Editing a nanobody against ferredoxin-thioredoxin reductase

The surface this nanobody covers is a patch of helices and neighbouring loops on the catalytic chain of a eukaryotic ferredoxin-thioredoxin reductase, with a mix of hydrophobic, polar and charged side chains.

Target sequence: MDLKNTKKVAQKNKLEKGTRIKEMHNFAELYAKKTNTFFCLDPSITSVIISGLADYKERYELPLCPCRNFRSERVEIELNFWICPCVAMRERKECHCKLFVRPEDPDASQTQKIPLSTVYHNLIYNLYT

Starting nanobody: EVQLLESGGGEVQPGGSLRLSCAASGFSLRLNNMSWYRQAPGKQREWVSVIKFRGSTDYAESVKGRFTISRDNAKNTLYLQMSSLRAEDTAVYYCAKHRGLLYREDAEDVDYWGQGTLVTVKP

A model of the two together, with the target as the first chain:
């Protein structure tokens, strides 16, 4: 009984996380294309940032920037400065997380796509190795 | 397996300095948010400082200007440089790894702790 309940809860939680990750993954690919920016050379960073946006969107219903320290997320949501894509990214194409990288930046990859399977693989690898 | 091993604690005179280290294994420091916490005798564990995975830092008001958090991603090691130490800084200091990229000063988002290292500032 306890093992069966544990599997059901874990499967439900995995599905809910997967939905938010898929949403942020889709946003990231569409926005990179729209702005003519690229993912960084290290897909582990891209994957972790997508997961962090998903965590914030799940907790606060808005994808706050995972690189910034917030003392009050409620105040930051009202200010709308650090909700992804943040003001710096919208106005100057400056993403301090390096989720979106200008093509002239040496940290830029040649891609605006990352397979969703790669995102999940990188998240698991970084937690268990 | 995730491990956090603190070192560098000891006895120091008021106004002195110490540098704490936390050797991490089983995960990449560069992809995670890391904190120092401390616990004085008879008190609750309190947050001291954080360094986020992209390098931004923050500090509790009681230590701001005196303590500096840093890391060496190549050595997978977290540091806390403590200066101008006071008697009220006496505590066991803990290295902490946060779960995911969420950050909160309370320990709710901490998934791994080190064993702690004792800092004693003599009166």
């Amino acid at each position: 009984m306890d093992l069966k309940n544990t599997k059901k809860v874990a499967q439900k939680n995995k599905l809910e996380k997967g939905t938010r990750i898929k949403e942020m993954h889709n946003f990231a690919e569409l926005y990179a294309k729209k702005t003519n920016t690229f993912f960084c050379l290290d897909p582990s960073i891209t994957s972790v940032i997508i997961s962090g946006l998903a965590d914030y969107k799940e907790r606060y219903e808005l994808p706050l920037c995972p690189c910034r320290n917030f003392r009050s997320e409620r105040v930051e949501i009202e200010l709308n400065f650090w909700i992804c894509p943040c003001v710096a990214m919208r106005e100057r194409k400056e993403c301090h997380c390096k989720l979106f990288v200008r093509p002239e930046d040496p940290d830029a990859s040649q891609t605006q796509k990352i397979p969703l399977s790669t995102v999940y693989h990188n998240l698991i690898y970084n937690l268990y190795t | 397996e995730v491990q956090l091993l603190e070192s560098g604690g000891g006895e120091v005179q008021p106004g002195g300095s110490l540098r704490l280290s936390c050797a991490a294994s089983g995960f990449s420091l560069r992809l995670n948010n890391m904190s120092w916490y401390r616990q004085a005798p008879g008190k609750q564990r309190e947050w001291v400082s954080v360094i986020k995975f992209r390098g931004s830092t923050d500090y509790a008001e009681s230590v701001k200007g005196r303590f500096t958090i840093s890391r060496d991603n190549a050595k997978n090691t977290l540091y806390l440089q403590m200066s101008s130490l006071r008697a009220e800084d006496t505590a066991v200091y803990y290295c902490a790894k946060h779960r995911g990229l969420l950050y909160r000063e309370d320990a709710e988002d901490v998934d791994y702790w080190g064993q702690g290292t004792l800092v004693t500032v003599k009166p």

All structures and outcomes here are computed rather than measured, with each edit judged by its predicted interface. Residues are numbered sequentially along each chain, not by an antibody scheme. Each mutant is made from, and compared with, the best design so far, called the incumbent.

Problem: How does the binder fare with L102W, in CDR3?

Solution: It comes out far behind in the prediction. L102 rests against the target's helical residues D55, Y56 and R59, whereas the tryptophan mutant cannot be placed with confidence. The large indole ring may not fit where leucine does.

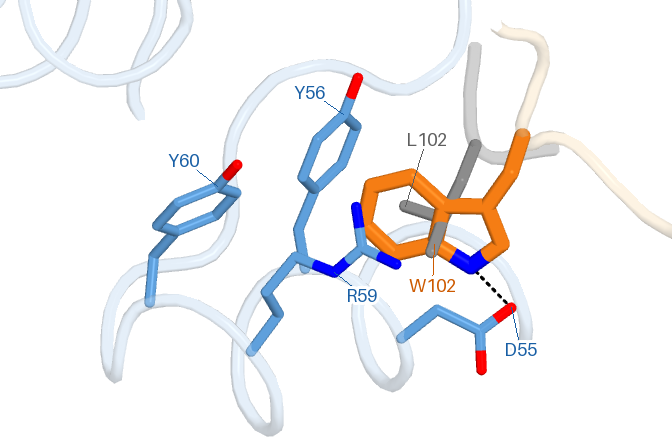
L102W beside target D55, Y56, R59 and Y60, with the old side chain gray, the new one orange and target residues blue. Dashes in these pictures mark polar contacts in a single prediction; the discussion ignores those that don't recur across predictions.

Problem: What follows when F53R replaces an aromatic ring in CDR2 with a positive side chain?

Solution: The prediction puts this mutant far behind. F53 lies on a hydrophobic patch formed by target V48, I49, P66 and C67, and with arginine no reliable binding mode emerges. Burying a charge on that patch is probably costly.

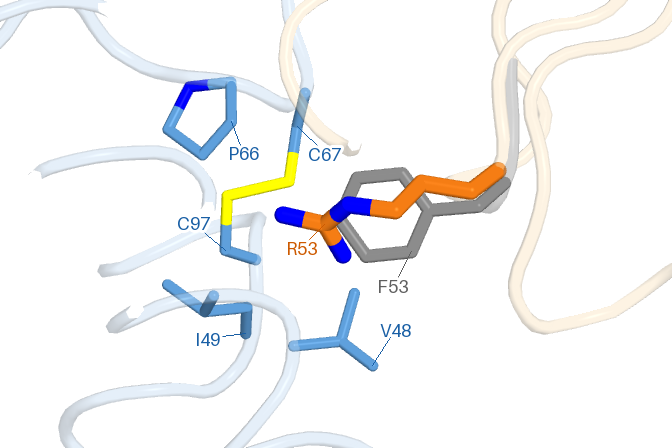
F53R laid onto the earlier design's pose, with target V48, I49, P66 and C67.

Problem: R104E reverses a charge in CDR3. Where does the mutant land?

Solution: Far behind the incumbent. Binder R104 sits near the like-charged target R59, so glutamate might seem a natural partner, yet the modelled complex becomes uncertain. The contacts do not explain this loss.

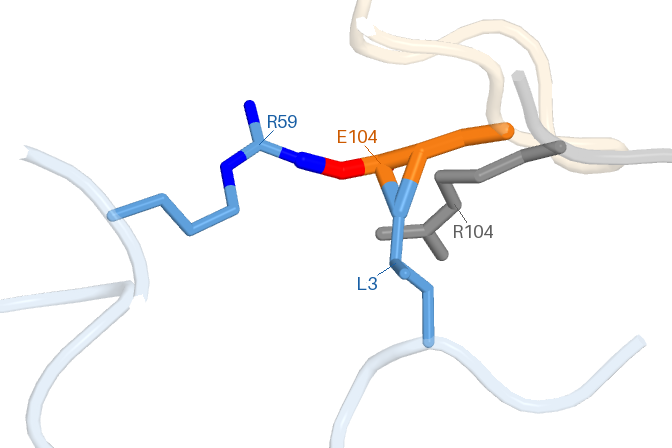
R104E with target L3 and R59.

Problem: What is the effect of K52T, in CDR2?

Solution: The mutant falls a long way behind. K52 hydrogen-bonds to the backbone of target P66 and R68 and lies along C67, R68 and N69. With threonine, which is probably too short to reach those backbone groups, there is no dependable docking.

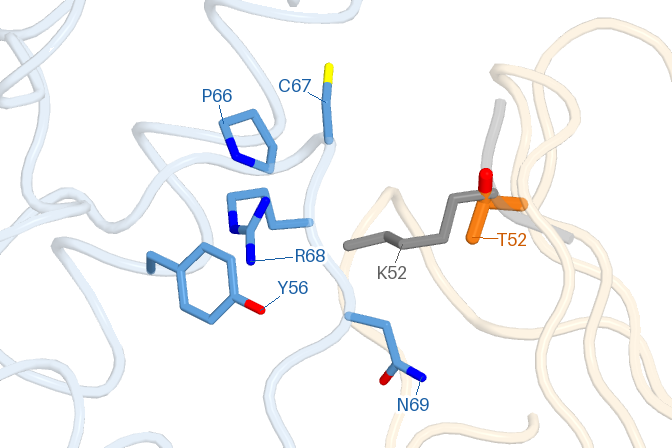
K52T with target Y56, P66, C67, R68 and N69.

Problem: R104W puts a neutral aromatic residue in CDR3. How does it compare?

Solution: It also trails badly in the prediction. The edit removes the positive charge near target R59, but leaves the binder without a trustworthy placement. Since glutamate fails too, arginine may serve a purpose its contacts do not reveal, perhaps supporting the loop's shape.

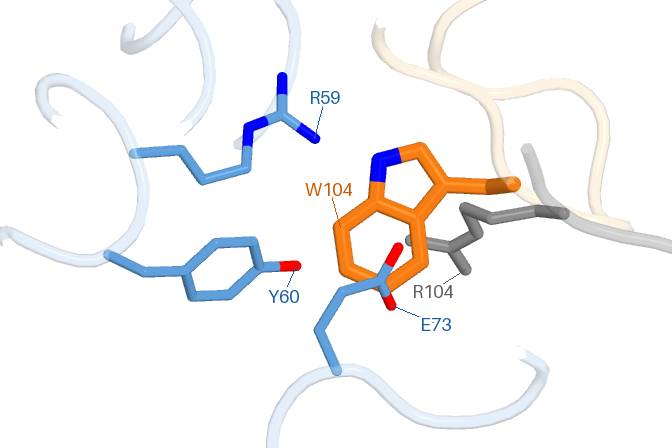
R104W with target R59, Y60 and E73.

Problem: What happens when S56D adds a negative charge to CDR2?

Solution: The mutant comes out ahead and becomes the incumbent. S56 hydrogen-bonds to the backbone of target C67, while D56 only grazes C67 and H96. These contacts do not account for the gain, though an acidic group may suit the neighbourhood of the target's positive R68.

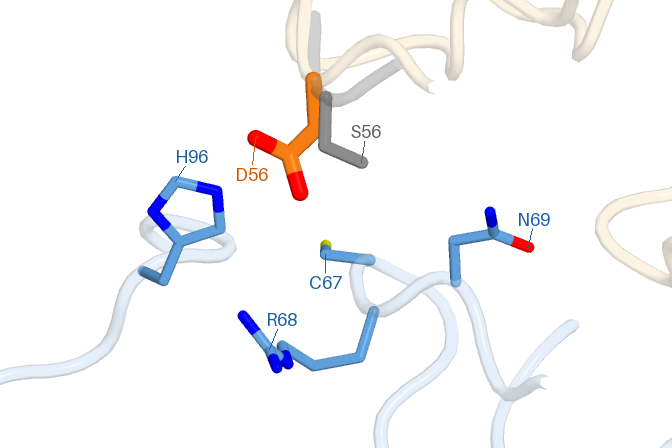
S56D with target C67, R68, N69 and H96.

Problem: G26S gives a CDR1 glycine a small polar side chain. What is the result?

Solution: The prediction is about level, so the edit is not kept. G26 brushes target L127, Y128 and T129, and S26 forms backbone-to-backbone hydrogen bonds with Y128 and T129. Bonds to the very end of a chain, which is often mobile, may be worth little.

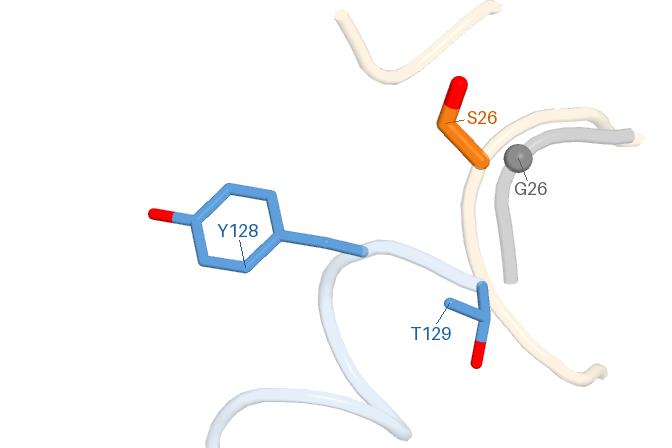
G26S with target Y128 and T129.

Problem: How does K52D, a charge reversal in CDR2, turn out?

Solution: It ends up far behind. In the incumbent, K52 still bonds to the backbone of target P66 and R68 and leans on C67; the mutant has no convincing arrangement on the target. Aspartate, like threonine, lacks the long reach and amino group that seem to suit these backbone carbonyls.

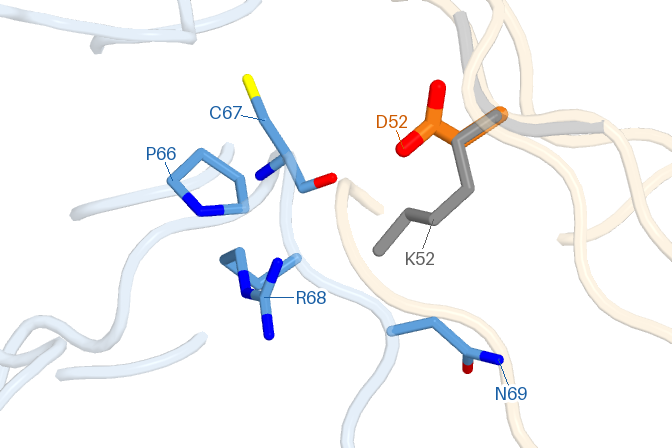
K52D laid onto the earlier design's pose, with target P66, C67, R68 and N69.

Problem: L101M exchanges one hydrophobic CDR3 residue for another. Where does it stand?

Solution: Roughly even with the incumbent, which stays. L101 sits against target V48, G52 and P66; methionine keeps V48 and G52, gives up P66 and adds a backbone hydrogen bond to D55. Elsewhere, binder D56 takes over from D58 in hydrogen-bonding to target N69, and binder R99 is no longer close to target R59. These trades may simply cancel.

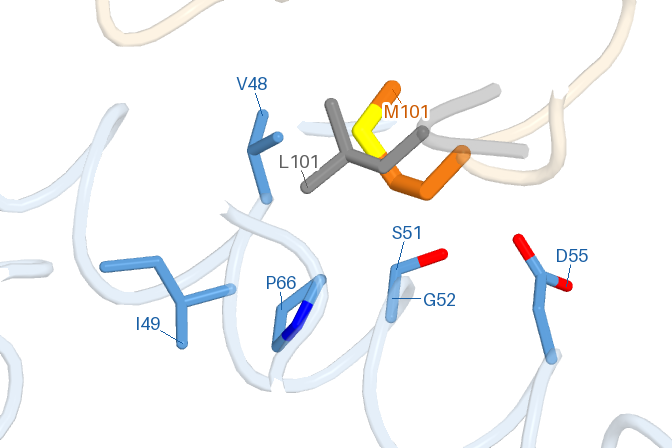
L101M with target V48, G52, D55 and P66.

Problem: What does G26Y, which brings a large ring into CDR1, do?

Solution: It comes out neither ahead nor behind, and glycine remains. Y26 only skims target N126 through T129, much as glycine skims L127 through T129. With serine also neutral, this looks like a rim position with room to spare.

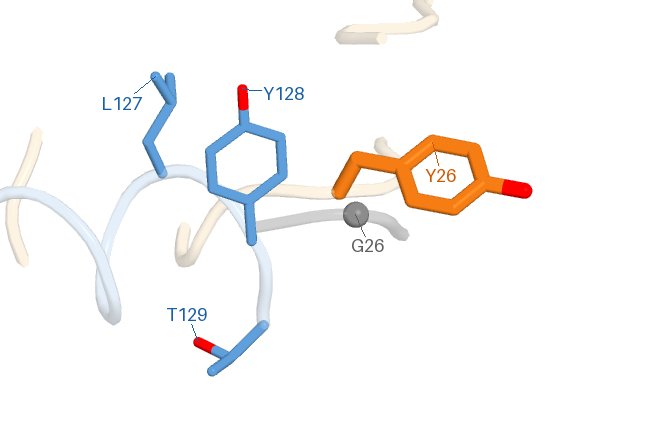
G26Y with target L127, Y128 and T129.

Problem: D58Q swaps an acid in CDR2 for a longer amide. How does the prediction respond?

Solution: The mutant drops far behind. D58 forms a salt bridge with target R71 and both touches and hydrogen-bonds to N69. With glutamine the binder's position is uncertain, plausibly because a neutral amide cannot replace the charge pair.

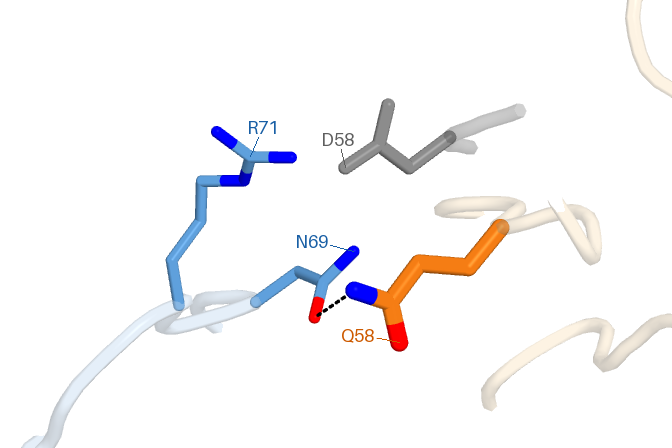
D58Q with target N69 and R71.

Problem: What comes of F53I, from aromatic to branched aliphatic in CDR2?

Solution: This mutant moves ahead in the prediction, and F53I joins S56D in the incumbent. F53 contacts target V48, I49 and C67; isoleucine retains V48 and I49. Nearby, binder R54 settles against target H96 and C97, and binder D56 against R68. Lost are binder L31's contact with target V48 and the hydrogen bonds from binder R54 and D58 to target C97 and N69, respectively. A smaller side chain that is still hydrophobic may let CDR2 seat better.

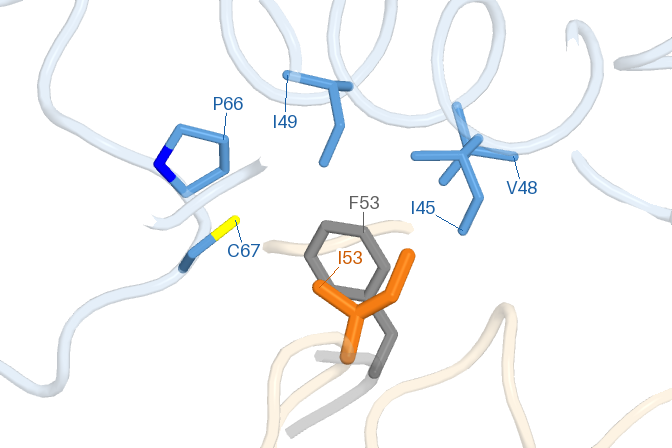
F53I with target I45, V48, I49, P66 and C67.

Problem: F27Y adds a hydroxyl to a CDR1 ring. How does this mutant do?

Solution: It comes out behind by a wide margin. F27 makes only glancing contact with target L127. Y27 gains a backbone-to-backbone hydrogen bond with target T129, while binder D56 stops packing against target R68. Such modest shifts leave the size of the loss unexplained.

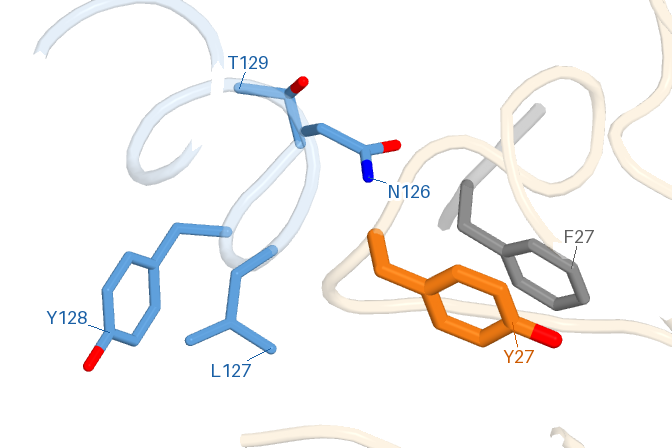
F27Y with target N126, L127, Y128 and T129.

Problem: Where does R54T, placing a short polar residue in CDR2, leave the design?

Solution: Behind the incumbent. R54 lies against target C67, H96 and C97, and threonine misses C97. Binder I53 also loses target I49, and D56 loses its packing and salt bridge with target R68. New contacts from binder L31, D56 and Y103 to target V48, H96 and N69, respectively, do not make up the difference. Threonine may be too short to cover this surface.

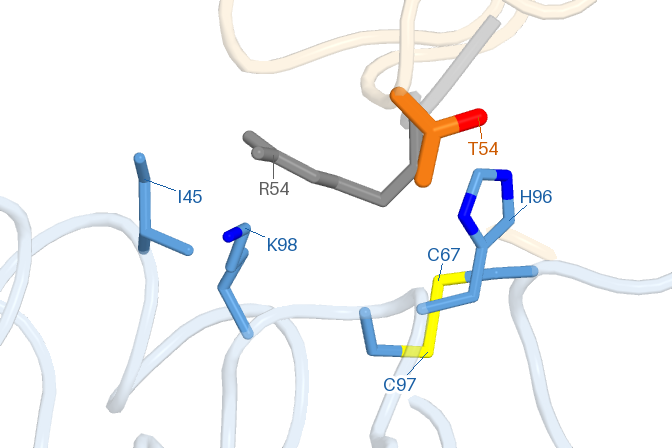
R54T with target I45, C67, H96, C97 and K98.

Problem: G100A adds a methyl group in CDR3. What is the outcome?

Solution: The prediction places it far behind. G100 is only lightly in touch with target D55 and Y128, yet the alanine mutant yields no credible complex. The loop may need a backbone turn that favors glycine, or may lack room for a side chain.

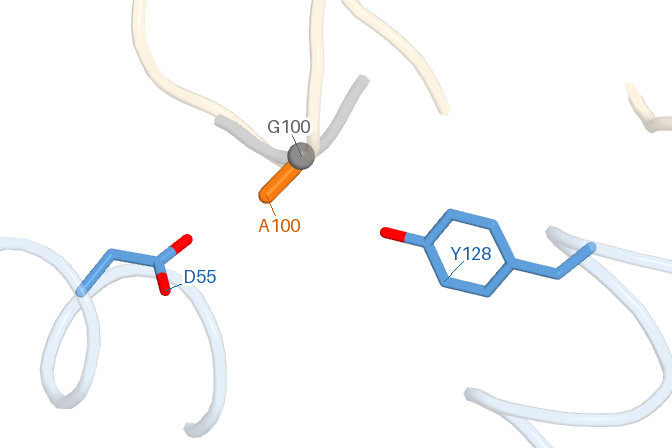
G100A with target D55 and Y128.

Problem: How does N32F, from amide to aromatic in CDR1, compare?

Solution: It lags far behind. N32 nestles against target Y128 and hydrogen-bonds to it, while the mutant cannot be docked with any certainty. Phenylalanine's side chain cannot make such a bond and may crowd the site.

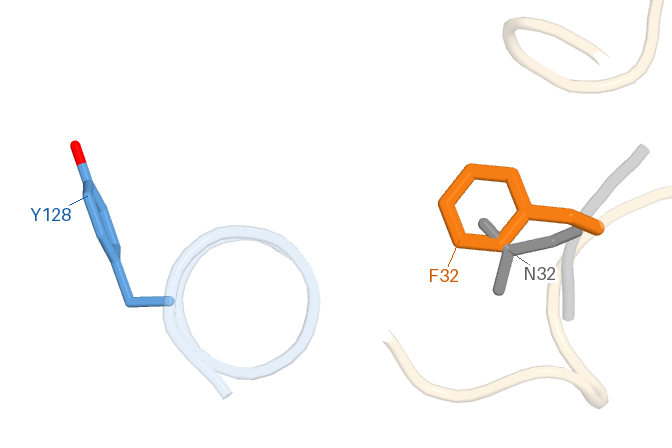
N32F with target Y128.

Problem: R54M puts a flexible, uncharged side chain in CDR2. How does it fare?

Solution: It comes out ahead and is carried forward. M54 keeps arginine's contacts with target C67, H96 and C97 and adds I45. As with threonine, binder D56 trades its packing and salt bridge with target R68 for contact with H96, and I53 loses target I49, so those shifts do not distinguish the two mutants. Methionine's longer, nonpolar reach to I45 and C97 is the likelier reason.

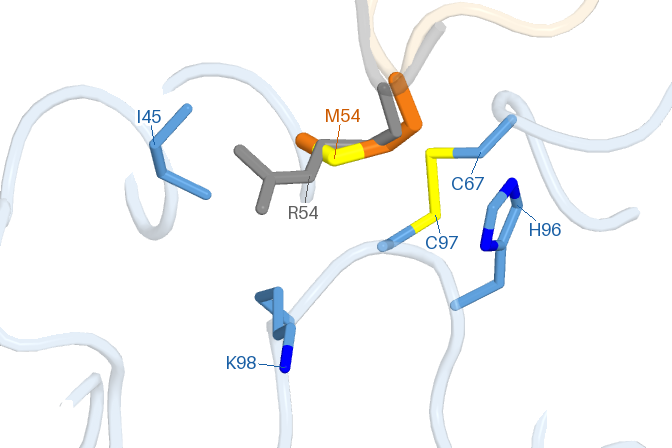
R54M with target I45, C67, H96, C97 and K98.

The best design overall carries S56D, F53I and R54M, all in CDR2. It comes out far ahead of the starting nanobody, and its interface is predicted with confidence.

Final sequence: EVQLLESGGGEVQPGGSLRLSCAASGFSLRLNNMSWYRQAPGKQREWVSVIKIMGDTDYAESVKGRFTISRDNAKNTLYLQMSSLRAEDTAVYYCAKHRGLLYREDAEDVDYWGQGTLVTVKP

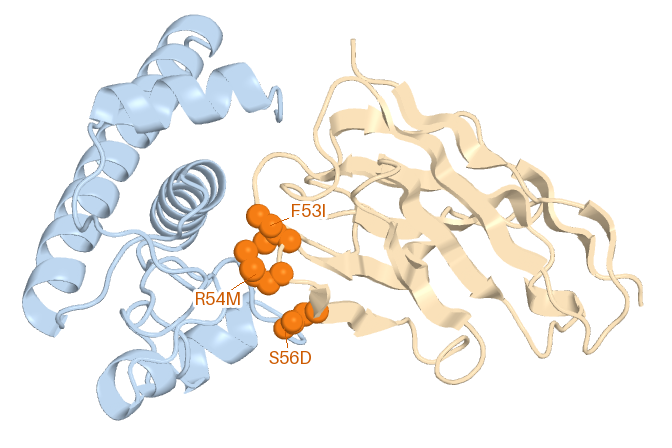
The whole final complex, with the target pale blue, the binder pale orange and the side chains changed by F53I, R54M and S56D as orange spheres.

The predictions favor a binder that covers the target's helical face with aliphatic side chains and meets the adjoining loops with well-placed polar groups. Binder L31 covers target S44 and I45, L101 covers V48, I49, G52 and P66, and L102 covers D55, Y56 and R59. Salt bridges join binder R30 to target D42 and binder D109 to target R59, though neither is tested by an edit.

In CDR2, the predictions prefer lysine at 52 to reach the target's backbone, a compact hydrophobic residue at 53, a long nonpolar one at 54, and aspartate at both 56 and 58. Binder position 26 tolerates serine or tyrosine, and 101 tolerates methionine, without gain. The edits to avoid are those that shorten K52, put a charge at 53, place a short polar residue at 54, neutralize D58, or add bulk at 32, 100 or 102. Binder F27 and R104 are also best retained, even though their modelled contacts give little reason to expect it.